Edits to a minibinder against butyrophilin subfamily 1 member A1-like

The target was the butyrophilin subfamily 1 member A1-like protein of Polypterus senegalus, or possibly one domain of it.

Target sequence: MNLQMRWTLLILLFLHNTDISWADSFIVVGPSKPVVTYVGEDVVLPASLSPALNAEAFQVRWFTTDFRSPQLLYIDYNIRIQSDTRRTLSRDNLKNGNVSLIIRNVRVSDDHLYKCLVISGLTDEETQVSLTVEVLGAQPSISMSSTEGQKTRLECRLRSGTPNQKSPGGT

Starting binder sequence: PPPRRLPLQLRITVPARDDDGDPFEVTYRFYIERYPDGTLRYPISRFDRGILVERDTTDDLDEYLSAIAAAALAAA

Here is the predicted structure of the unmutated complex.
């Protein structure tokens, strides 16, 4: 049996034992750039289905490292895992394919690369969203003198308390 | 920006048995992702009894094609 016949037989066996799917029902779309926010703000990590299908019957997982340890799990029409009550999603928005994660009162510890995994049947599609959390400067009174930032001076002198790690003025 | 999955997807369902010897199905999904710089990655997902239990990604096309072939042979 020549090489061409061997490849033909392998291709036929492959086609008999496989299911090739061309049109998936959706993809998950996220932003092209990092989302930037400041400590204490509320933020949305955008993610949506394309096309905009009703996702109420779908499973949605938001996680940072392992999909088995999600920070938020929506399944069976309910949020079943919510590692922190500050993190949620809008169930009404699921009707329009919006699976965005909402984080209230953002903390420095929320600064991560997040993944949004959407599962329907034997389909698992995902996107990723980078969240950058900044601290507004409370540069103190560093003025003077010594250290960094020699911008933001004027307001700093009114805050003679200790400045935090990131100077005020957000440079 | 995030990578984009290409529309062609492959699904292979393989018979398996649990620790008690009872039959169940394992389904593998094979994907291709295109990154903004034009490079490709090859995600593989495993569903046991229709439940997603494992996800892995390789950048090695030969490893990917070998996994497809192994799954197809196991399904035969």
């Amino acid at each position: 049996m020549n090489l061409q016949m061997r490849w033909t037989l392998l291709i036929l066996l492959f086609l008999h034992n496989t299911d090739i799917s061309w049109a998936d029902s959706f993809i998950v779309v996220g932003p092209s750039k990092p989302v930037v926010t400041y400590v204490g703000e509320d933020v949305v990590l955008p993610a949506s289905l394309s096309p905009a299908l009703n996702a109420e019957a779908f499973q949605v997982r938001w996680f940072t490292t392992d999909f088995r340890s999600p920070q938020l799990l929506y399944i069976d029409y309910n949020i079943r895992i919510q590692s922190d009550t500050r993190r949620t999603l809008s169930r009404d928005n699921l009707k329009n394919g919006n699976v965005s994660l909402i984080i209230r009162n953002v903390r420095v510890s929320d600064d991560h690369l997040y993944k949004c995994l959407v599962i329907s049947g034997l389909t698992d599609e995902e996107t990723q969203v980078s969240l950058t959390v900044e601290v507004l400067g409370a540069q103190p009174s560093i003025s003077m003198s010594s250290t960094e930032g020699q911008k933001t001076r004027l307001e700093c002198r009114l805050r003679s308390g200790t400045p935090n790690q990131k100077s005020p003025g957000g440079t | 920006p995030p990578p984009r999955r290409l529309p062609l997807q492959l699904r292979i369902t393989v018979p398996a048995r649990d620790d008690d010897g009872d039959p169940f199905e394992v389904t593998y999904r094979f994907y291709i992702e295109r990154y903004p710089d034009g490079t490709l990655r090859y995600p593989i997902s495993r569903f046991d009894r229709g439940i997603l239990v494992e996800r892995d990604t390789t950048d090695d096309l030969d490893e990917y094609l070998s996994a497809i072939a192994a799954a197809a042979l196991a399904a035969a």

All structures and binding outcomes described here were predicted computationally, and none was measured in an experiment.

The first design, Q9→P + Y31→M, was predicted to destabilize the complex severely. Binder loop residue Q9 had paired its backbone with target S21 and hydrogen-bonded to target E125, while Y31, in another loop, lay against target D124 and hydrogen-bonded to it. The edited binder could not be placed reliably. Proline lacks a backbone NH and methionine lacks a hydroxyl, so either edit could have disturbed this polar network. The starting sequence remained the working design.

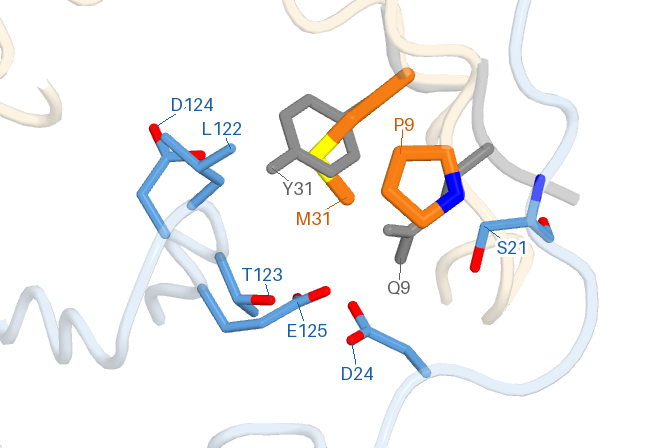
Q9→P + Y31→M laid onto the earlier pose near target S21, D124 and E125, with old side chains in gray, new ones in orange and target residues in blue. Only one of the repeated predictions is pictured each time, with dashes for its possible hydrogen bonds; some don't hold up in repeat predictions, and the text doesn't count them.

F47→N + R55→W left a much weaker predicted binder, with no dependable binding mode, and was discarded. In the binder's fourth strand, F47 had rested on target L122 and D124. In the fifth, R55 had lain along target F67 and L117 and formed salt bridges with D124 and E126. Arginine suits such a mixed patch, offering a hydrocarbon stem and a charged tip. Tryptophan cannot supply the charge, and asparagine offers little nonpolar surface, so both edits were plausible causes.

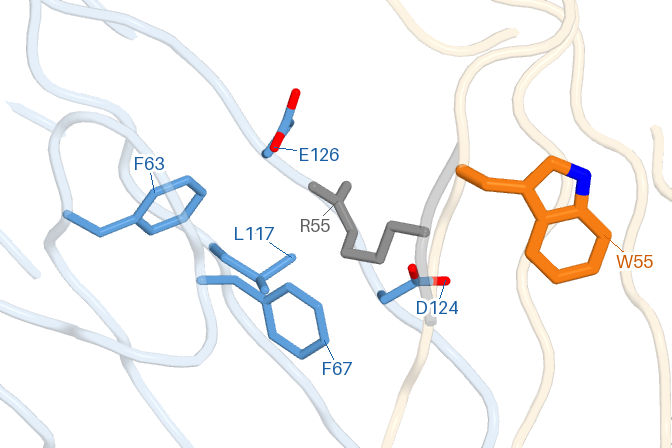
R55→W laid onto the earlier pose, with target F63, F67, L117, D124 and E126.

In the prediction, the R29→Q + Y31→L form performed far worse than the working design and was dropped. R29, in the binder's second strand, had hydrogen-bonded to the backbone of target L122, near where Y31 met D124. No trustworthy complex emerged. Removing a positive charge and a hydroxyl together may have left the binder poorly matched to this acidic stretch of the target.

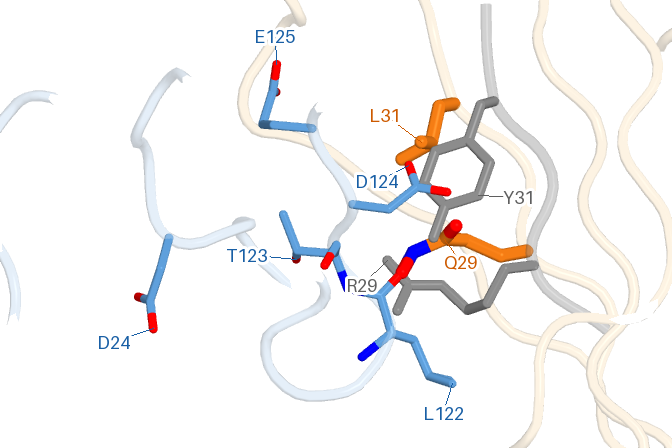
R29→Q + Y31→L near target D24, L122, D124 and E125.

With T27→I + A75→I, predicted affinity was badly compromised, and neither edit was kept. Binder T27, in the second strand, had sat against target L122, and A75, at the end of the helix, had only grazed target N17. The new binder's position was uncertain. Isoleucine would ordinarily suit a leucine neighbor, and the old contacts did not explain so large a loss.

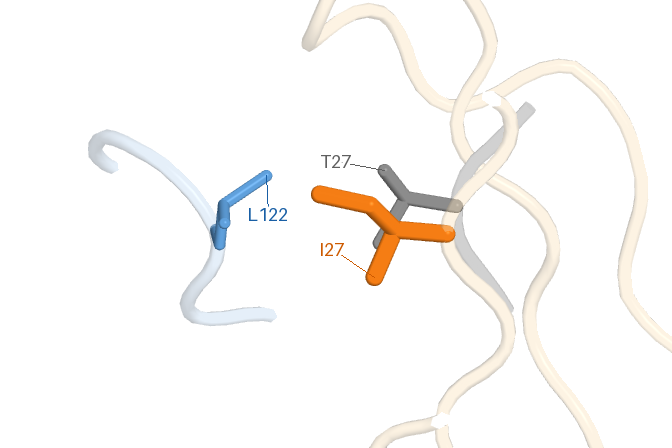
T27→I beside target L122.

R11→N + V53→I seemed, in the model, to diminish affinity sharply, and was set aside. R11, in the binder's first strand, had held target D19 through backbone pairing, close contact and a salt bridge. Binder V53, in the fifth strand, had made a backbone hydrogen bond to target R68. No credible pose remained. Both new residues could in principle keep the backbone bonds, but asparagine is short and a poor strand former, which may have unsettled the pairing.

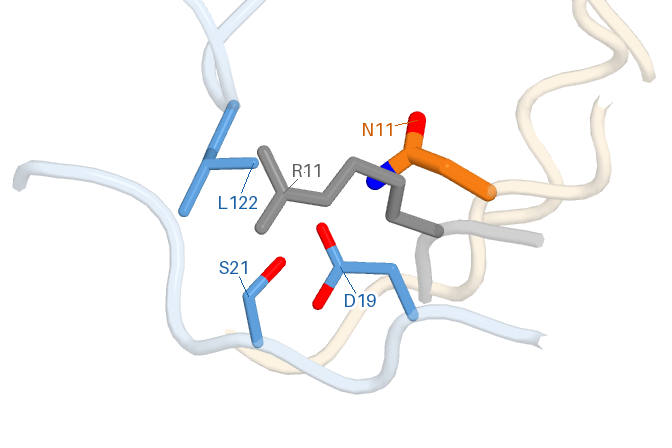
R11→N with target D19, S21 and L122.

I12→L + G50→W was predicted to destabilize the complex greatly and was not retained. Binder I12 had leaned on target T18 from the first strand, and loop residue G50 had just brushed target G121 and L122. The variant had no well-defined placement. Glycine permits turns that other residues strain to make, so tryptophan may have distorted the loop or crowded the target, although the subtler edit could not be excluded.

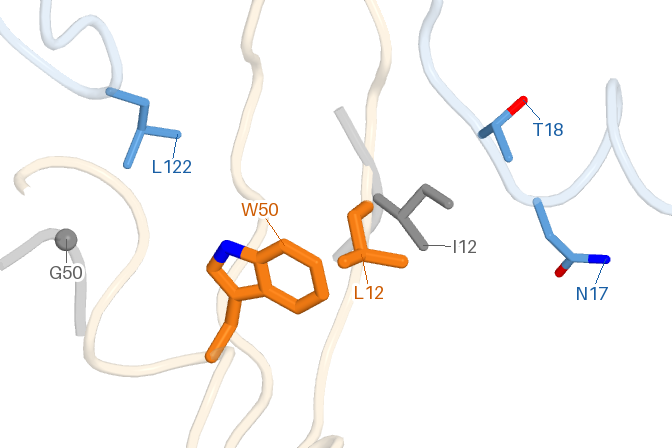
G50→W + I12→L laid onto the earlier pose, with target N17, T18 and L122.

R29→E + L52→M left the binder far weaker by prediction, without a reliable pose, and the working design stood. L52, in the binder's fifth strand, had nestled against target F67, I119 and D124. Methionine preserved its nonpolar character while changing its shape. Glutamate at binder position 29 was the more suspect edit, since it could not donate arginine's hydrogen bond to target L122 and brought negative charge toward D124 and E125.

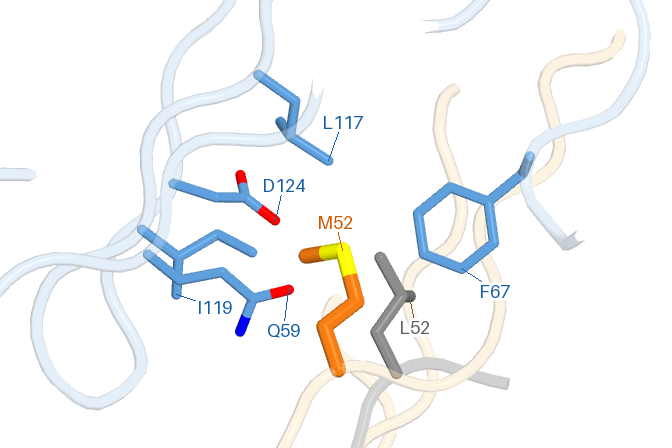
L52→M among target Q59, F67, L117, I119 and D124.

The L52→I + A76→S form was computed to perform worse than the working design and was rejected. Binder I52 still met target F67 and I119, but exchanged D124 for R61 and L117, while S76, at the C terminus, only skimmed L13 and N17. The binder shifted, and its R29 and F47 lost their contacts with target L122. New bonds from binder R5, Q9 and R11 to target D124, L122 and G121 apparently did not compensate. Isoleucine branches closer to the backbone than leucine does, which may have changed how the sheet sat.

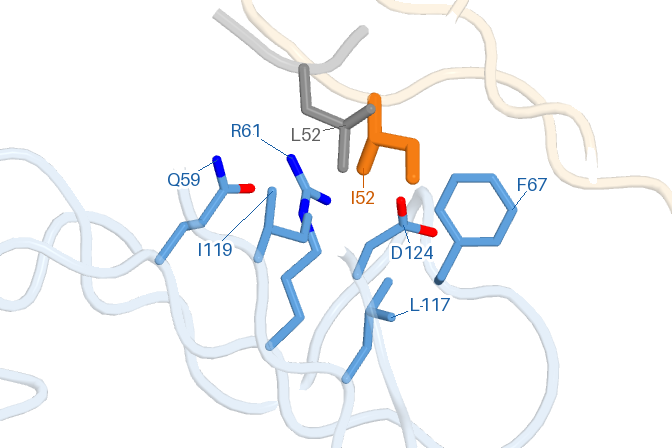
L52→I among target R61, F67, L117, I119 and D124.

Predicted affinity for F47→Q + G50→W was severely compromised, so these edits were also left behind. The binder lost the aromatic ring that had covered target L122 and D124 and gained a bulky one in the adjoining loop, and no convincing complex formed. Each position had now featured in two large losses, suggesting that phenylalanine and glycine suited this corner, though neither had been edited alone.

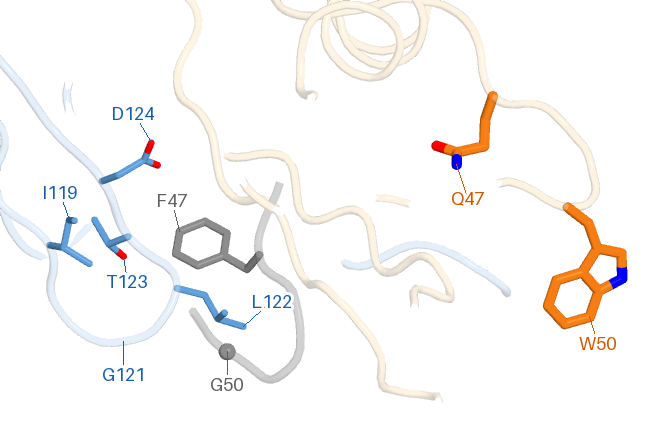
F47→Q + G50→W laid onto the earlier pose, with target I119, G121, L122, T123 and D124.

S45→V + L52→Y appeared to reduce modelled affinity drastically and was not adopted. S45, in the binder's fourth strand, had hydrogen-bonded to target D124, which a valine side chain cannot do. Tyrosine may also have been too large for the space leucine filled beside target F67 and I119. The binder's placement became too uncertain to tell these explanations apart.

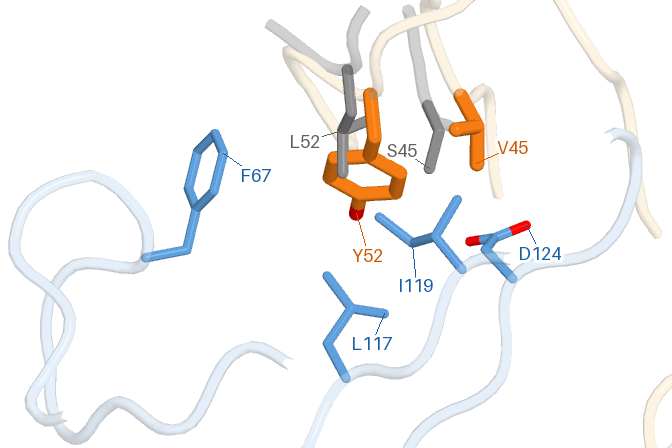
L52→Y + S45→V near target F67, L117, I119 and D124.

R5→K + R55→S strongly destabilized the predicted complex, leaving no dependable pose, and was discarded. R5, in the binder's N-terminal loop, had bonded to the backbone of target D124 and formed a salt bridge with E125. Lysine retained that charge, whereas serine at binder position 55 gave up both the charge facing D124 and E126 and the reach to F67 and L117. The latter edit was thus the likelier cause.

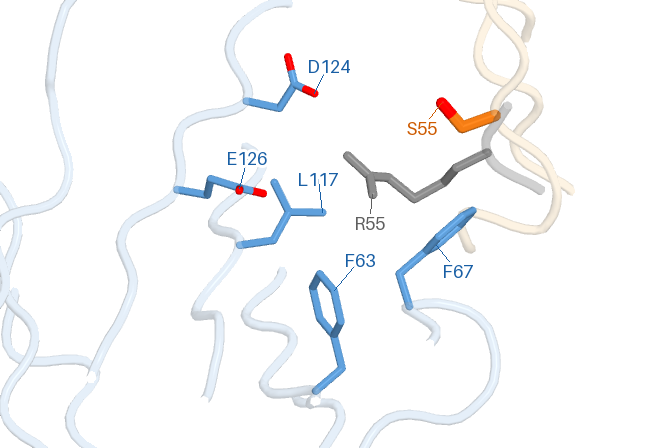
R55→S with target F63, F67, L117, D124 and E126.

R4→K + R11→Y left an about equally good predicted binder, and the working design was unchanged. Binder position 4 had no lasting target contact either way. Y11 lost the salt bridge but kept the backbone pairing with target D19, and it lay against L122 and hydrogen-bonded to that residue's backbone. Binder R29 moved its bond from target L122 to the backbone of D124, and Y31 lost its bond to D124. Position 11 therefore seemed not to need a charge when a large, strand-compatible residue could reach L122.

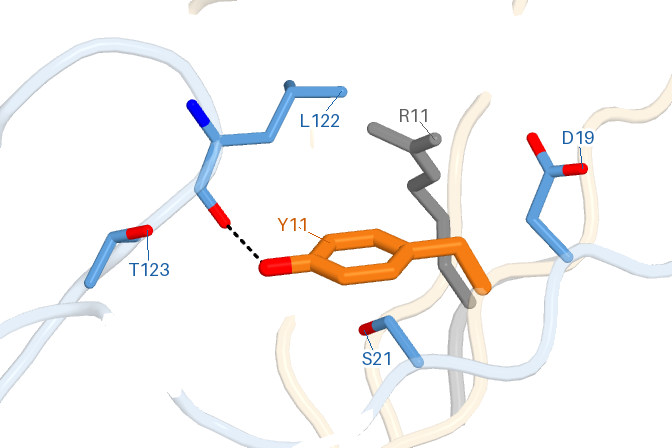
R11→Y with target D19, S21, L122 and T123.

Against the target, the R4→F + R5→L form was predicted to perform on a par with the working design, which it did not replace. Neither new residue engaged the target steadily, so binder R5's bonds to target D124 and E125 were gone. Binder R11 took up contact with L122, while R29 lost its bond there and Y31 withdrew from D124. The contacts of R5 and Y31 thus looked dispensable, which pointed further to R55→S as the cause of the loss with R5→K + R55→S.

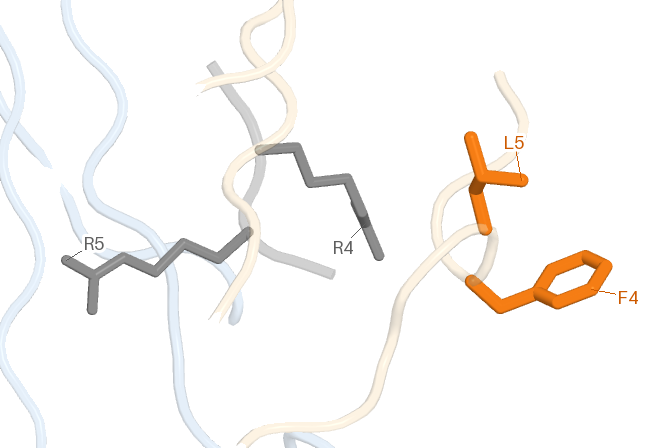
R5→L + R4→F, with the old binder laid onto the new pose and no target residue near enough to draw.

With Q9→S + L73→V, predicted affinity was improved, and this became the working design. Binder S9 kept the backbone pairing with target S21 but gave up the hydrogen bond to E125. Helix position 73 made no steady target contact before or after. Binder P7 now rested against target A23, and R29 gained a hydrogen bond to T123. The smaller serine may have let the chains settle closer, although an indirect effect of V73 was also possible.

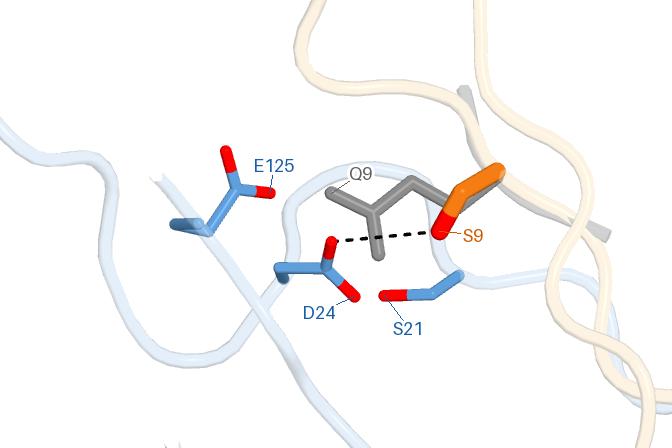
Q9→S with target S21, D24 and E125.

P7→F + A76→F seemed to enhance computed affinity, and both edits were carried into the working design. Binder loop residue P7 had lain against target A23 and paired with its backbone, whereas F7 only grazed D24. F76 lightly touched target L13 as well as N17. The larger change was a shift in pose. Target S21 now paired with binder R11 instead of S9, and D19 with binder T13, so the strand pairing had slid by two residues. Binder R5, R11 and R29 formed salt bridges with target D24, which L8 and S9 also contacted. The gain probably came from this rearrangement, since neither phenylalanine made much contact, but it could not be assigned to one edit.

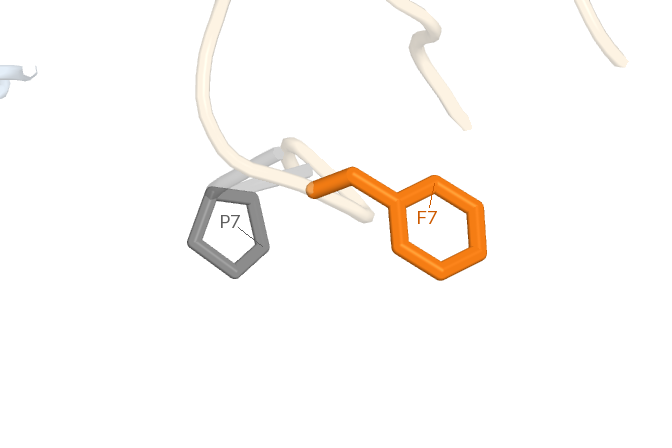
P7→F, with the old binder laid onto the new pose and no target residue near enough to draw.

T39→S + S66→R was predicted to destabilize the complex relative to the new working design and was dropped. Neither binder position, 39 in the fourth strand or 66 in the helix, held a steady target contact before or after. Nevertheless, the earlier pairing of binder S9 with target S21 and binder R11 with D19 returned, and binder R5 and L8 lost hold of D24. The effect was presumably indirect.

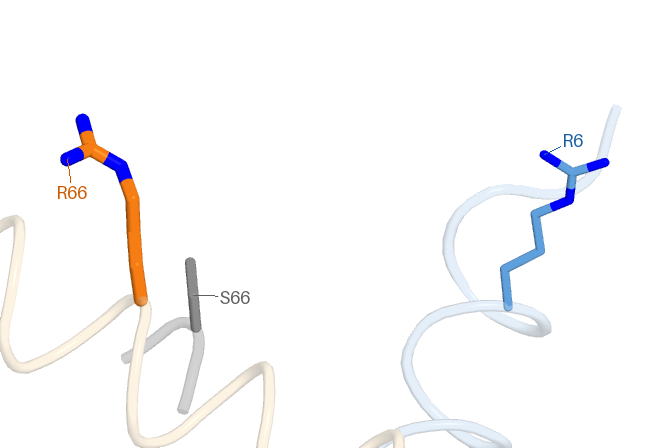
S66→R with target R6.

T39→S + D56→S left a weaker predicted binder and was not kept. Binder position 56, in the fifth strand, likewise had no steady target contact in either form. Again the pose shifted, binder S9 paired with target S21, and R5 and L8 left D24. A new contact between binder F7 and target I27 evidently did not make up for this. The shared T39→S was a possible cause of both losses, but it was never tested alone.

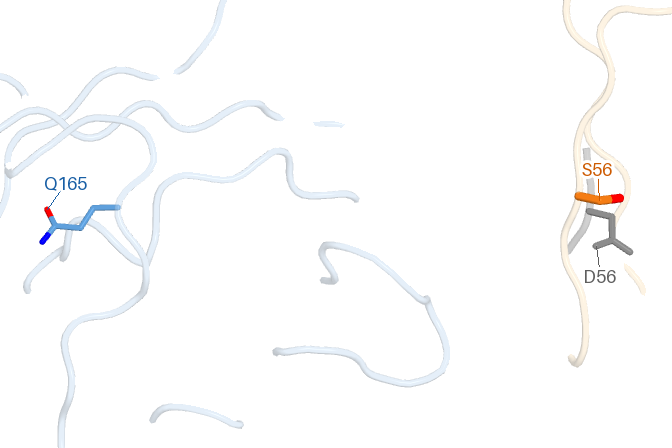
D56→S with target Q165.

The best design overall carried P7→F + Q9→S + L73→V + A76→F. It was predicted to bind far better than the starting design, with a confidently modelled interface.

Final binder sequence: PPPRRLFLSLRITVPARDDDGDPFEVTYRFYIERYPDGTLRYPISRFDRGILVERDTTDDLDEYLSAIAAAAVAAF

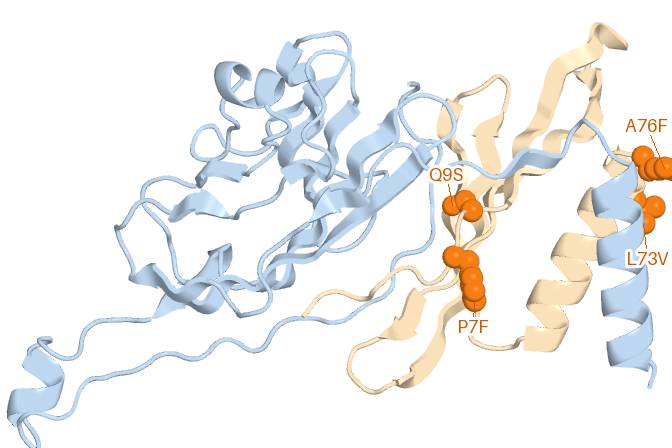
The whole final complex, with the target in pale blue, the binder in pale orange and side chains that differ from the start as orange spheres.

Taken together, the predictions favored a binder that paired its first strand with target D19 to S21, best through T13 and R11, with nonpolar L10 and I12 against target W22 and I20. They favored positive charge facing the target's acidic residues, with binder R5, R11 and R29 around D24, R29 also reaching D124 and E125, and R55 bridging D124 and E126. A small hydrogen-bonding side chain suited binder position 9, beside D24, and position 45, beside D124. Target L122 was covered by binder T27 and aromatic F47, and the patch of F67, L117 and I119 by L52 and the stem of R55, with the backbone of V53 bonded to target R68.

Because edits came in pairs, the cautions are inferences. The predictions disfavored proline at binder position 9, asparagine at 11, loss of arginine at 29 or 55, polar replacements for F47, bulk at G50 and every substitute tried for L52. Positions 4 and 5 tolerated change in the starting pose, as did position 11 with tyrosine, but even edits away from the interface could undo the favored strand pairing and the contacts with target D24.